# Reshaping a Helical Minibinder for a Periplasmic Heavy Metal Sensor

The target is a periplasmic heavy metal sensor from Massilia, possibly a single domain of it. The binder is a 72-residue helical minibinder. Each design below carries one or more swaps in the parent sequence, meaning the best design so far.

Target sequence: MNPHKHSHPHHHGHPDGEHGPKRRGRRWLVGAALGLAAGAMSLAGASFAGEGRGMHGHRGHFAAMDPADAAKHIDRMVEHLLSDGTAEQKARLSAIAKAAFADLQPMHREHKASRHKAHALLSAPTIDRVALEQLRVDEVQRLDHVSKRILEAVADAADVLTPEQRVRFAAHMKKRMQ

Starting binder sequence: DEPLTPAEEKMDDALAKMMDFLENGGDPKDFEKYEKQFMEGMDLSDDPLMNPIYMFIYLFFSFLYALAKAKQ

Modelled complex:
């Protein structure tokens, strides 16, 4: 049952008059927070042929993909691109990617829910500062978990590579970060 | 299920095209175009956590592509 409390408009301070942080102001924070994420600071502009749906949106292929479907795609890609790898290398890489996908997918959903909740709290007729502080704490904890999980997956994948492969991969990633 | 933002749609579409390339092959210039599309979507995002599953998938696809290129 949804009891609620309708959020009748706050009397004055219309919420859309002021806002959260600006997009430009937060990009450097994203870069600082994700330090290891490749390509996050690159601003290569290119014409985009397809158009997002923007207003009515829809579920993304990867954000909502069933883990069993993700596993099939991971197996196909690893088998196709590492066809000359040992069976052990392929199995390790596939397992690493599958586990990371399974762990990160719910974190993605929780993050989106938290952003939605923040918007709702900041648009309410009165500002619940206790709820906002708890949301901030939860997001900091989630950021810590996400960055650790991604680093763990990257490190595990690097262990599958030979030293020579690691050097080439690192050079490739550095080129894209520029 | 929550709908994707325009930035997330751009990233998701790029990843889908990259995945098809990695599974079926294609022109390397197209893969580079899809990488640029992903980066453009990321630049449109102002979310400090960004989409962690998209970042992991992008890193994984880049890793596989680098391995395939190293064999040439």
């Amino acid at each position: 049952m949804n009891p609620h409390k309708h959020s009748h408009p706050h009397h004055h301070g219309h919420p859309d008059g002021e806002h959260g942080p600006k997009r430009r102001g937060r990009r450097w924070l994203v870069g600082a927070a994700l330090g290891l994420a490749a390509g996050a600071m690159s601003l290569a502009g290119a014409s985009f042929a397809g158009e997002g749906r923007g207003m009515h949106g829809h579920r993304g292929h990867f954000a909502a993909m069933d883990p069993a479907d993700a596993a099939k795609h991971i197996d196909r890609m690893v088998e196709h691109l590492l066809s000359d790898g040992t069976a052990e290398q392929k199995a390790r890489l596939s397992a690493i990617a599958k586990a990371a996908f399974a762990d990160l997918q719910p974190m993605h959903r929780e993050h989106k829910a938290s952003r939605h909740k923040a918007h709702a709290l900041l648009s309410a007729p009165t500002i619940d500062r206790v709820a906002l502080e708890q949301l901030r704490v939860d997001e900091v904890q989630r950021l810590d978990h996400v960055s650790k999980r991604i680093l763990e997956a990257v490190a595990d994948a690097a262990d599958v590579l030979t030293p020579e492969q690691r050097v080439r991969f690192a050079a490739h990633m550095k080129k894209r970060m520029q | 299920d929550e709908p994707l933002t325009p930035a997330e749609e751009k990233m998701d579409d790029a990843l889908a095209k990259m995945m098809d390339f990695l599974e079926n092959g294609g022109d390397p210039k197209d893969f580079e175009k899809y990488e640029k599309q992903f980066m453009e979507g990321m630049d449109l995002s102002d979310d400090p956590l960004m989409n962690p599953i998209y970042m992991f998938i992008y890193l994984f696809f880049s890793f596989l592509y680098a391995l395939a290129k190293a064999k040439q």

All structures and outcomes here are computed from models, not measured in an experiment.

The target offers a greasy groove between helices, lined by residues such as F62, M77, A97, F101, L104 and V146. Around it sits a polar, largely basic rim that includes H73, R76, H108, H111, K112, R115 and R176. The binder's long third helix, from about position 48 onward, fills the groove with F56, F60, F63 and L64. Its acidic residues E8, E23 and E35 face the rim.

## D to Q at position 47, with L to I at position 49

The design with both swaps is judged against the parent sequence, and its predicted binding is far worse. In the parent, the binder's D47 hydrogen-bonds to target H111, and L49 packs against H111 and L143. With Q47 and I49, the model finds no placement it trusts. Losing the acid's charge beside a basic rim may contribute, but the two swaps can't be separated.

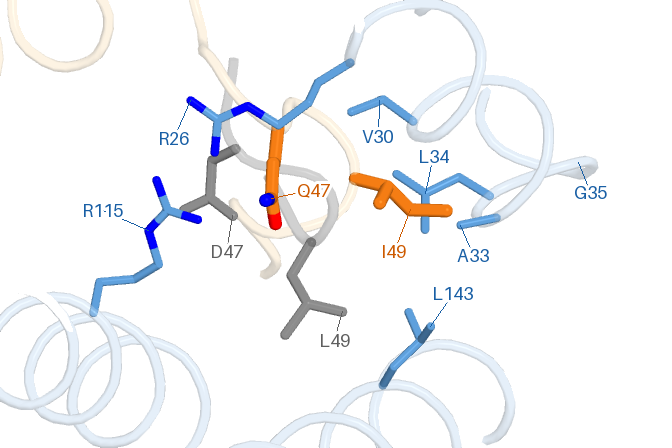
The binder's D47Q and L49I swaps, old side chains gray and new ones orange, laid onto the earlier design's pose near target residues R115 and L143 in blue. Each close-up shows one of several predicted models, with close polar atoms joined by dashes; the text counts only contacts that most of the models share.

## E to Y at positions 8 and 35, with F to M at position 56

In comparison to the parent sequence, this triple swap shows a large predicted loss of affinity. E8 pairs with target K112 and E35 with R176, both through salt bridges, while F56 sits against A97, A100 and L104. The new side chains have no reliable pose. Tyrosine cannot replace a glutamate's negative charge, which is a likely part of the problem, though the share due to each swap is unknown.

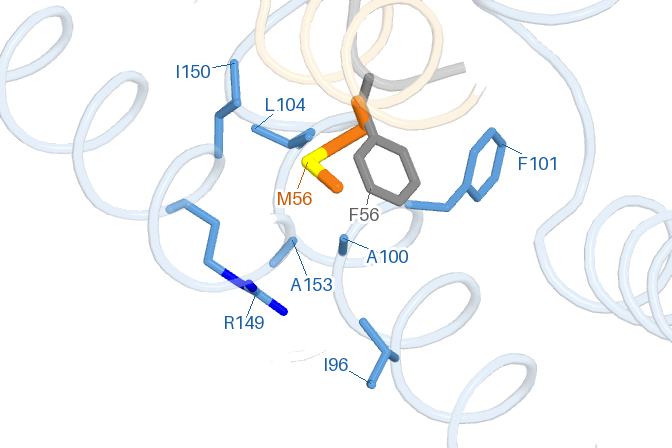
The binder's F56M swap laid onto the earlier design's pose, near target residues A100, F101, L104 and I150.

## K to E at position 10, with L to N at position 64

Versus the parent sequence, this design is predicted to bind far worse. K10 has no steady contact with the target, whereas L64 packs on M77 and L81. The model gives no dependable pose for the pair. Polar N64 probably suits that greasy patch poorly, but K10E changes too, so the blame stays shared.

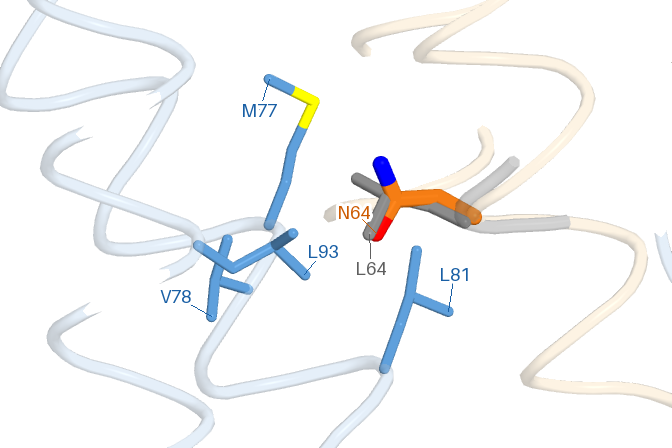
The binder's L64N swap laid onto the earlier design's pose, near target residues M77, V78, L81 and L93.

## L to F at position 59, with L to E at position 64

This design is judged against the same parent sequence, and its predicted binding is far worse. L59 only grazes A38, I150 and M173, while L64 again starts out against M77 and L81. The binder's placement becomes uncertain. A charged glutamate is a plausible misfit among nonpolar neighbors, although the bulkier F59 could also matter.

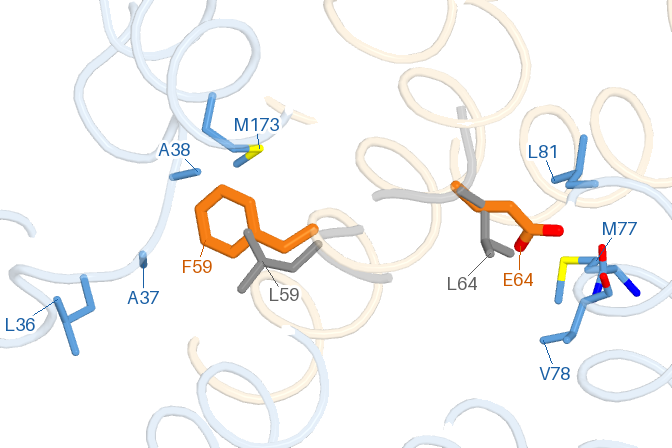
The binder's L59F and L64E swaps laid onto the earlier design's pose, near target residues A38, M77, L81 and M173.

## D to E at position 46

In comparison to the parent sequence, the binder carrying this swap shows a large predicted loss of affinity. That is surprising on paper: D46 lies in the loop before helix 3, touches nothing steadily, and keeps its negative charge as E46. The model nevertheless loses confidence in the pose, and the contacts don't say why.

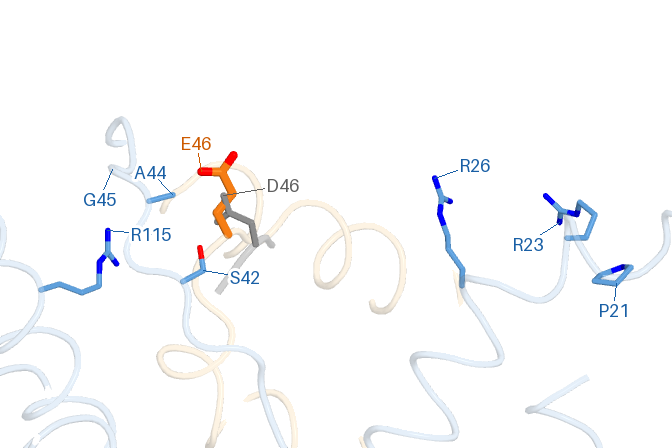
The binder's D46E swap in its loop, near target residues R23, R26, S42 and R115.

## E to K at position 9

Versus the parent sequence, this design is predicted to bind about equally well, so it is not carried forward. E9, on helix 1, has no steady target contact; K9 reaches H58. The whole binder shifts, and L49 gains a contact with R142 while N51 loses its hydrogen bond to H108. These gains and losses may roughly cancel.

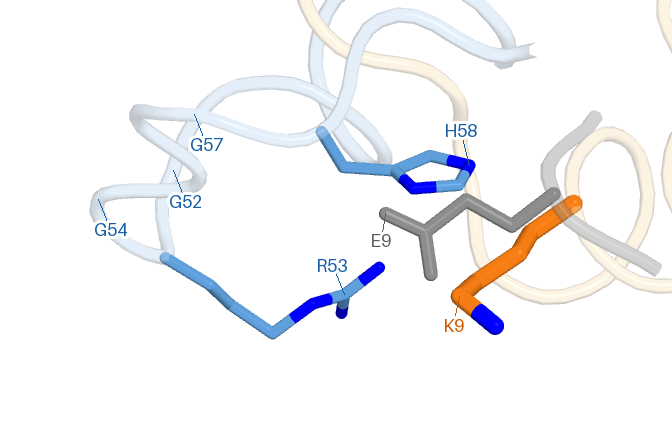
The binder's E9K swap on helix 1, near target residues R53, G57 and H58.

## D to W at position 1, with Y to G at position 65

This design is judged against the parent sequence, and its predicted binding is far worse. Neither original residue does much at the interface: D1 has no steady contact and Y65 only brushes H172. Yet the new pair leaves the model without a trustworthy pose. Glycine can loosen a helix, which may matter at position 65, but the contacts don't settle it.

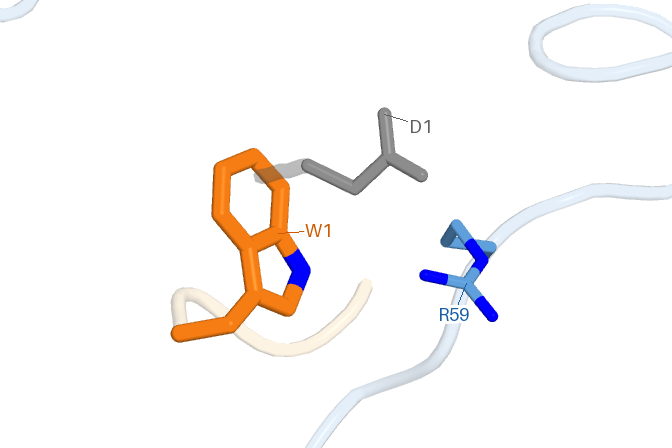
The binder's D1W swap laid onto the earlier design's pose, near target residue R59.

## P to L at position 52

In comparison to the parent sequence, the binder carrying this swap shows a large predicted gain in affinity. P52, near the start of helix 3, packs on H108 and V146. L52 instead meets V146, S147 and I150, a mostly nonpolar patch that plausibly welcomes a larger greasy side chain. The pose also shifts: D1 now pairs with K112 and D12 hydrogen-bonds to H61, while N51 loses H108. L52 is carried forward in the new parent sequence.

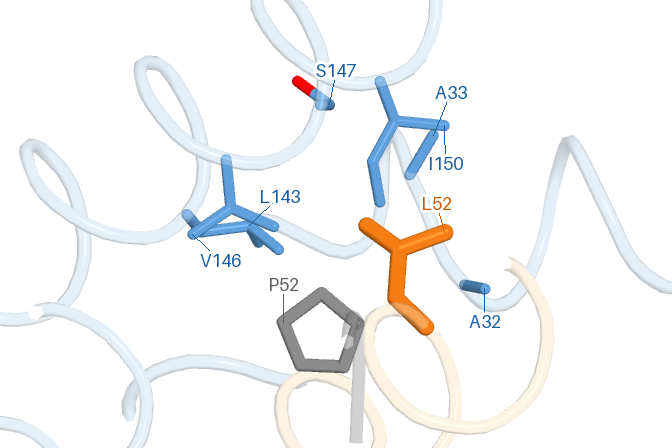
The binder's P52L swap, with the old binder laid onto the new pose, near target residues L143, V146, S147 and I150.

## L to A at position 49

Versus the new parent sequence, this design is predicted to bind worse. L49 packs on H111, R142 and L143. The smaller A49 keeps H111 and L143 but loses R142, and its backbone gains a hydrogen bond to S42. Contacts elsewhere thin out too, including F56 with V154. The likeliest reason is lost side-chain bulk, which the backbone bond doesn't make up for.

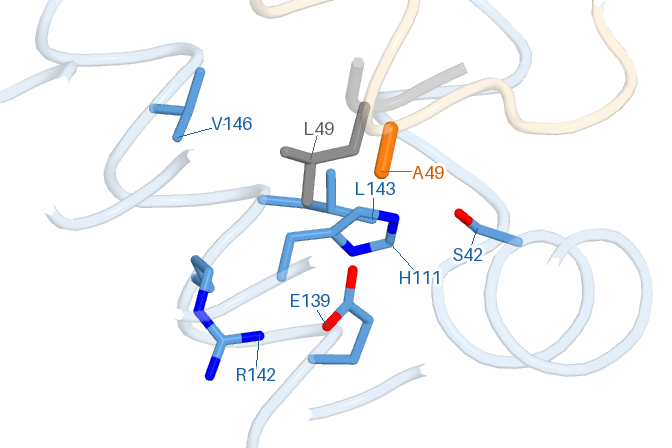
The binder's L49A swap, near target residues S42, H111, R142 and L143.

## D to S at position 12

This design is judged against the parent sequence, and its predicted binding is far worse. D12, on helix 1, packs on G60, H61 and F62 and hydrogen-bonds to H61. S12 only packs on H61. The pose moves, costing the D1 pairing with K112, though E8 regains one with that same lysine. The shorter, uncharged serine seems a poor stand-in for aspartate here.

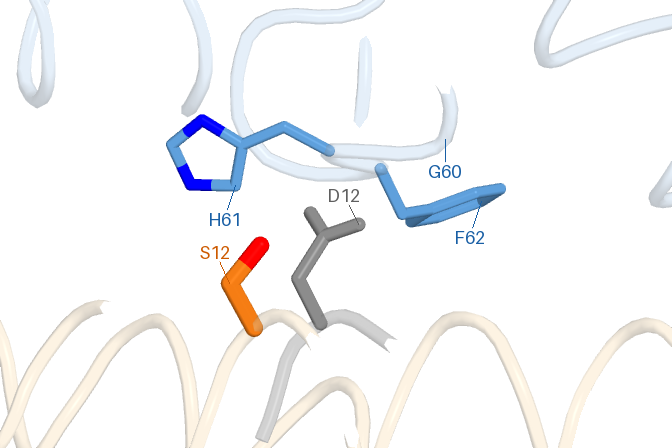
The binder's D12S swap, near target residues G60, H61 and F62.

## Y to F at position 58

In comparison to the parent sequence, the binder carrying this swap shows almost no predicted change in affinity, so the parent stays. Both Y58 and F58 lightly touch M173. The two differ only by a hydroxyl, which appears to contribute little in this pose. Small losses elsewhere, such as E23 against R76, leave the outcome about level.

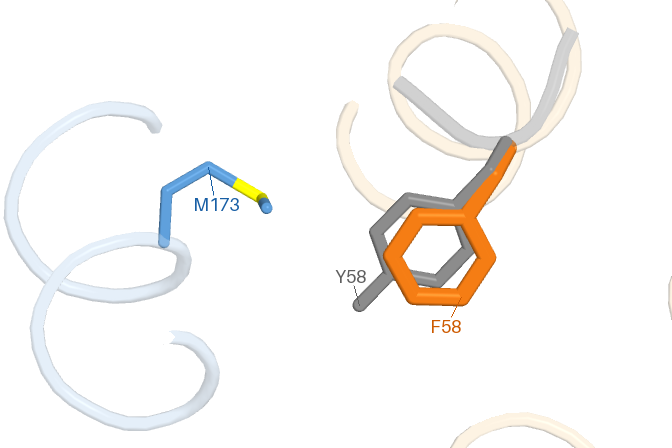
The binder's Y58F swap, near target residue M173.

## P to N at position 6, with D to L at position 47

Versus the parent sequence, this design is predicted to bind far worse. Position 6 has no steady target contact before or after. D47 has a salt bridge with R115 and hydrogen bonds to S42 and H111; L47 merely packs on R115. Leucine can't offer the charge that suits an arginine, a probable factor, but P6N was not tested apart.

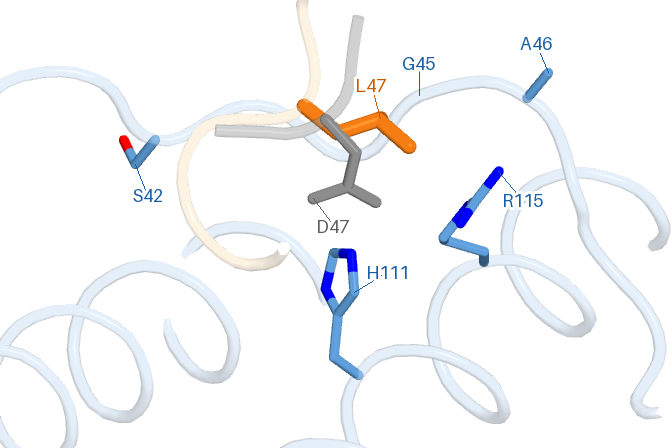
The binder's D47L swap, near target residues S42, H111 and R115.

## M to Q at position 19, L to M at position 59, K to Q at position 71

This triple swap is judged against the parent sequence, and its predicted binding is better. M19 packs on F62, H73 and M77, while Q19 hydrogen-bonds to H73. M59 trades L59's contact with M173 for a light touch on F169. K71 packs on D84; the side chain of Q71 also hydrogen-bonds to the backbone of L81, S83 and D84. New polar bonds may explain the gain, but no single swap can claim it. All three join the parent sequence.

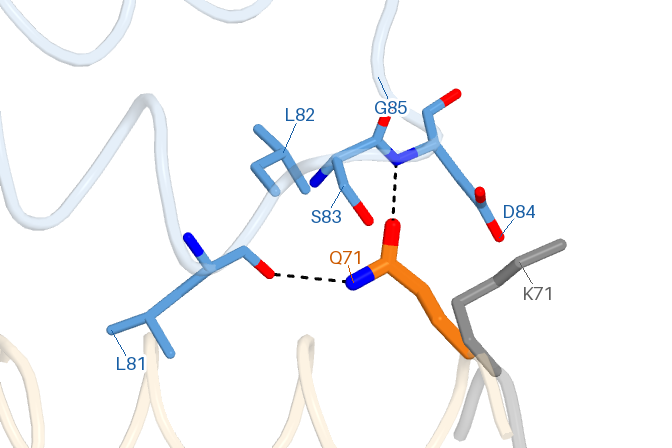
The binder's K71Q swap, near target residues L81, L82, S83 and D84.

## L to F at position 4, with F to L at position 56

In comparison to the updated parent sequence, the binder carrying this pair shows a large predicted loss of affinity. L4 lightly touches several residues, and F4 packs on G60. F56 fills a pocket formed by A100, F101, L104, I150, A153 and V154, of which L56 keeps only L104 and I150. Losing the broad aromatic ring is a likely cause, with F4's share unresolved.

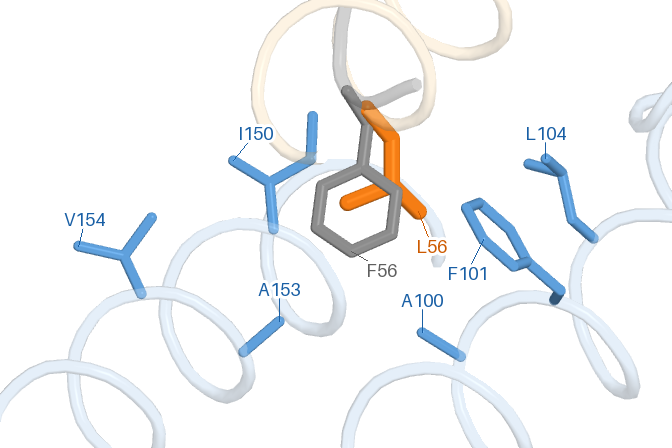
The binder's F56L swap, near target residues A100, F101, L104, I150 and V154.

## L to F at position 22

Versus the parent sequence, this design is predicted to bind far worse. L22 and F22 both pack on M77 and L81, so the local contacts don't explain the drop. The pose does shift, and E35 loses its contact with R176. The larger ring may force that movement, but this is only a guess.

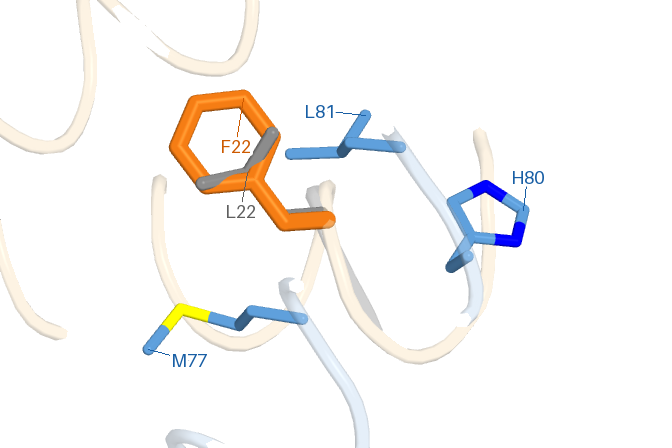
The binder's L22F swap, near target residues M77, H80 and L81.

## E to D at position 2

This design is judged against the parent sequence, and its predicted binding is about equivalent, so nothing is carried forward. E2 and D2 both pack on K112 and H116, and both hydrogen-bond to K112 through their own backbone. The charge is also unchanged, which fits the level result.

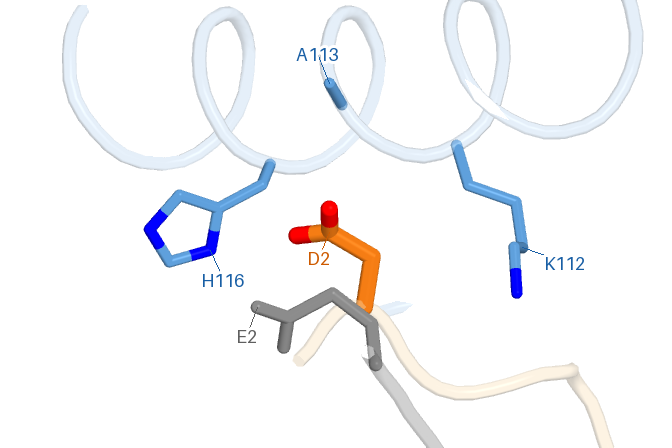
The binder's E2D swap, near target residues K112, A113 and H116.

## Y to F at position 65

In comparison to the parent sequence, the binder carrying this swap shows no clear predicted change in affinity, and the parent stays. Y65 packs on H172, a contact F65 doesn't hold steadily. Q71 also loses its packing on D84. The contact with H172 therefore seems to carry little weight.

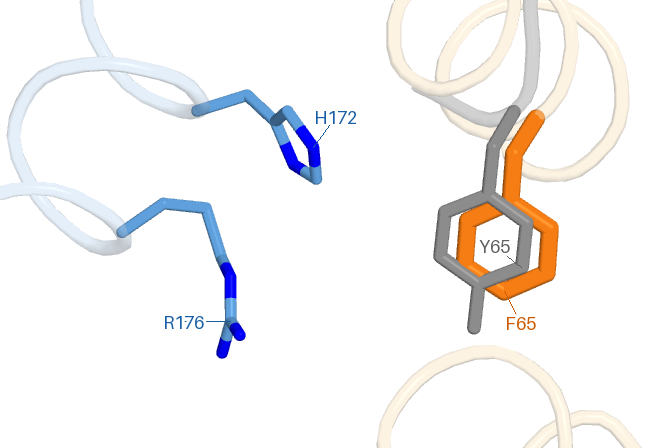
The binder's Y65F swap, near target residues H172 and R176.

## F to L at position 63, with A to V at position 66

Versus the parent sequence, this design is predicted to bind better. L63 keeps F63's contacts with L161 and F169. V66 extends A66's contact with H172 to R168 and F169, and the extra nonpolar bulk plausibly helps. Since the swaps came together, neither gets sole credit. Both are carried forward.

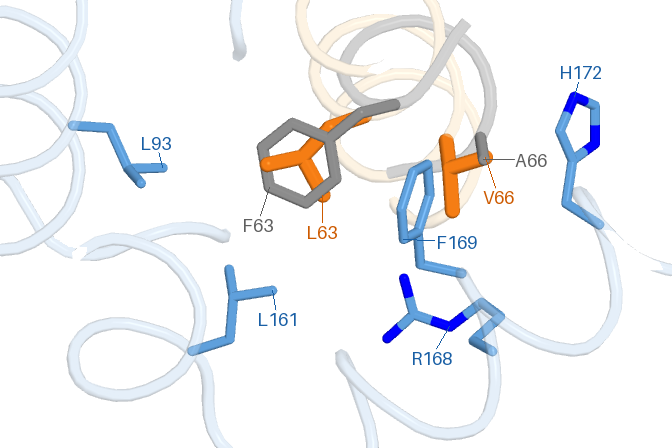
The binder's F63L and A66V swaps, near target residues L161, R168, F169 and H172.

## The final design

This last parent sequence is the overall best, predicted to bind far better than the starting design. It carries P52L, M19Q, L59M, K71Q, F63L and A66V.

Final binder sequence: DEPLTPAEEKMDDALAKMQDFLENGGDPKDFEKYEKQFMEGMDLSDDPLMNLIYMFIYMFFSLLYVLAKAQQ

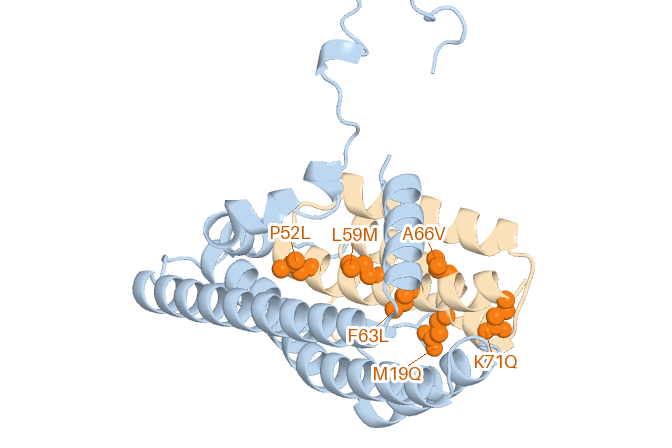
The whole final complex, with the target pale blue, the binder pale orange, and the side chains that differ from the start shown as orange spheres.

## What this target wants from a binder

The predictions favor a greasy helix 3 in the groove. Position 52 wants a nonpolar side chain such as leucine against V146 and I150, the clearest single lesson here. Position 49 wants more bulk than alanine. Position 56 appears to want phenylalanine, since designs with methionine or leucine there fare far worse, though always alongside other swaps. With the same caution, position 64 should stay nonpolar near M77 and L81. Leucine at 63 and valine at 66 suit L161 and F169 as a pair.

At the rim, D12 is worth keeping beside H61. D47 probably is too, near H111 and R115, although its replacements were never tested alone. Glutamine at 19 and 71 adds hydrogen bonds at H73 and the loop from L81 to D84, within a favorable trio.

Some positions tolerate close relatives: E2 accepts aspartate, and Y58 and Y65 accept phenylalanine. Others call for care even where contacts give no warning, as with D46E and L22F. Above all, avoid trimming greasy bulk in the groove or removing acids that face the basic rim.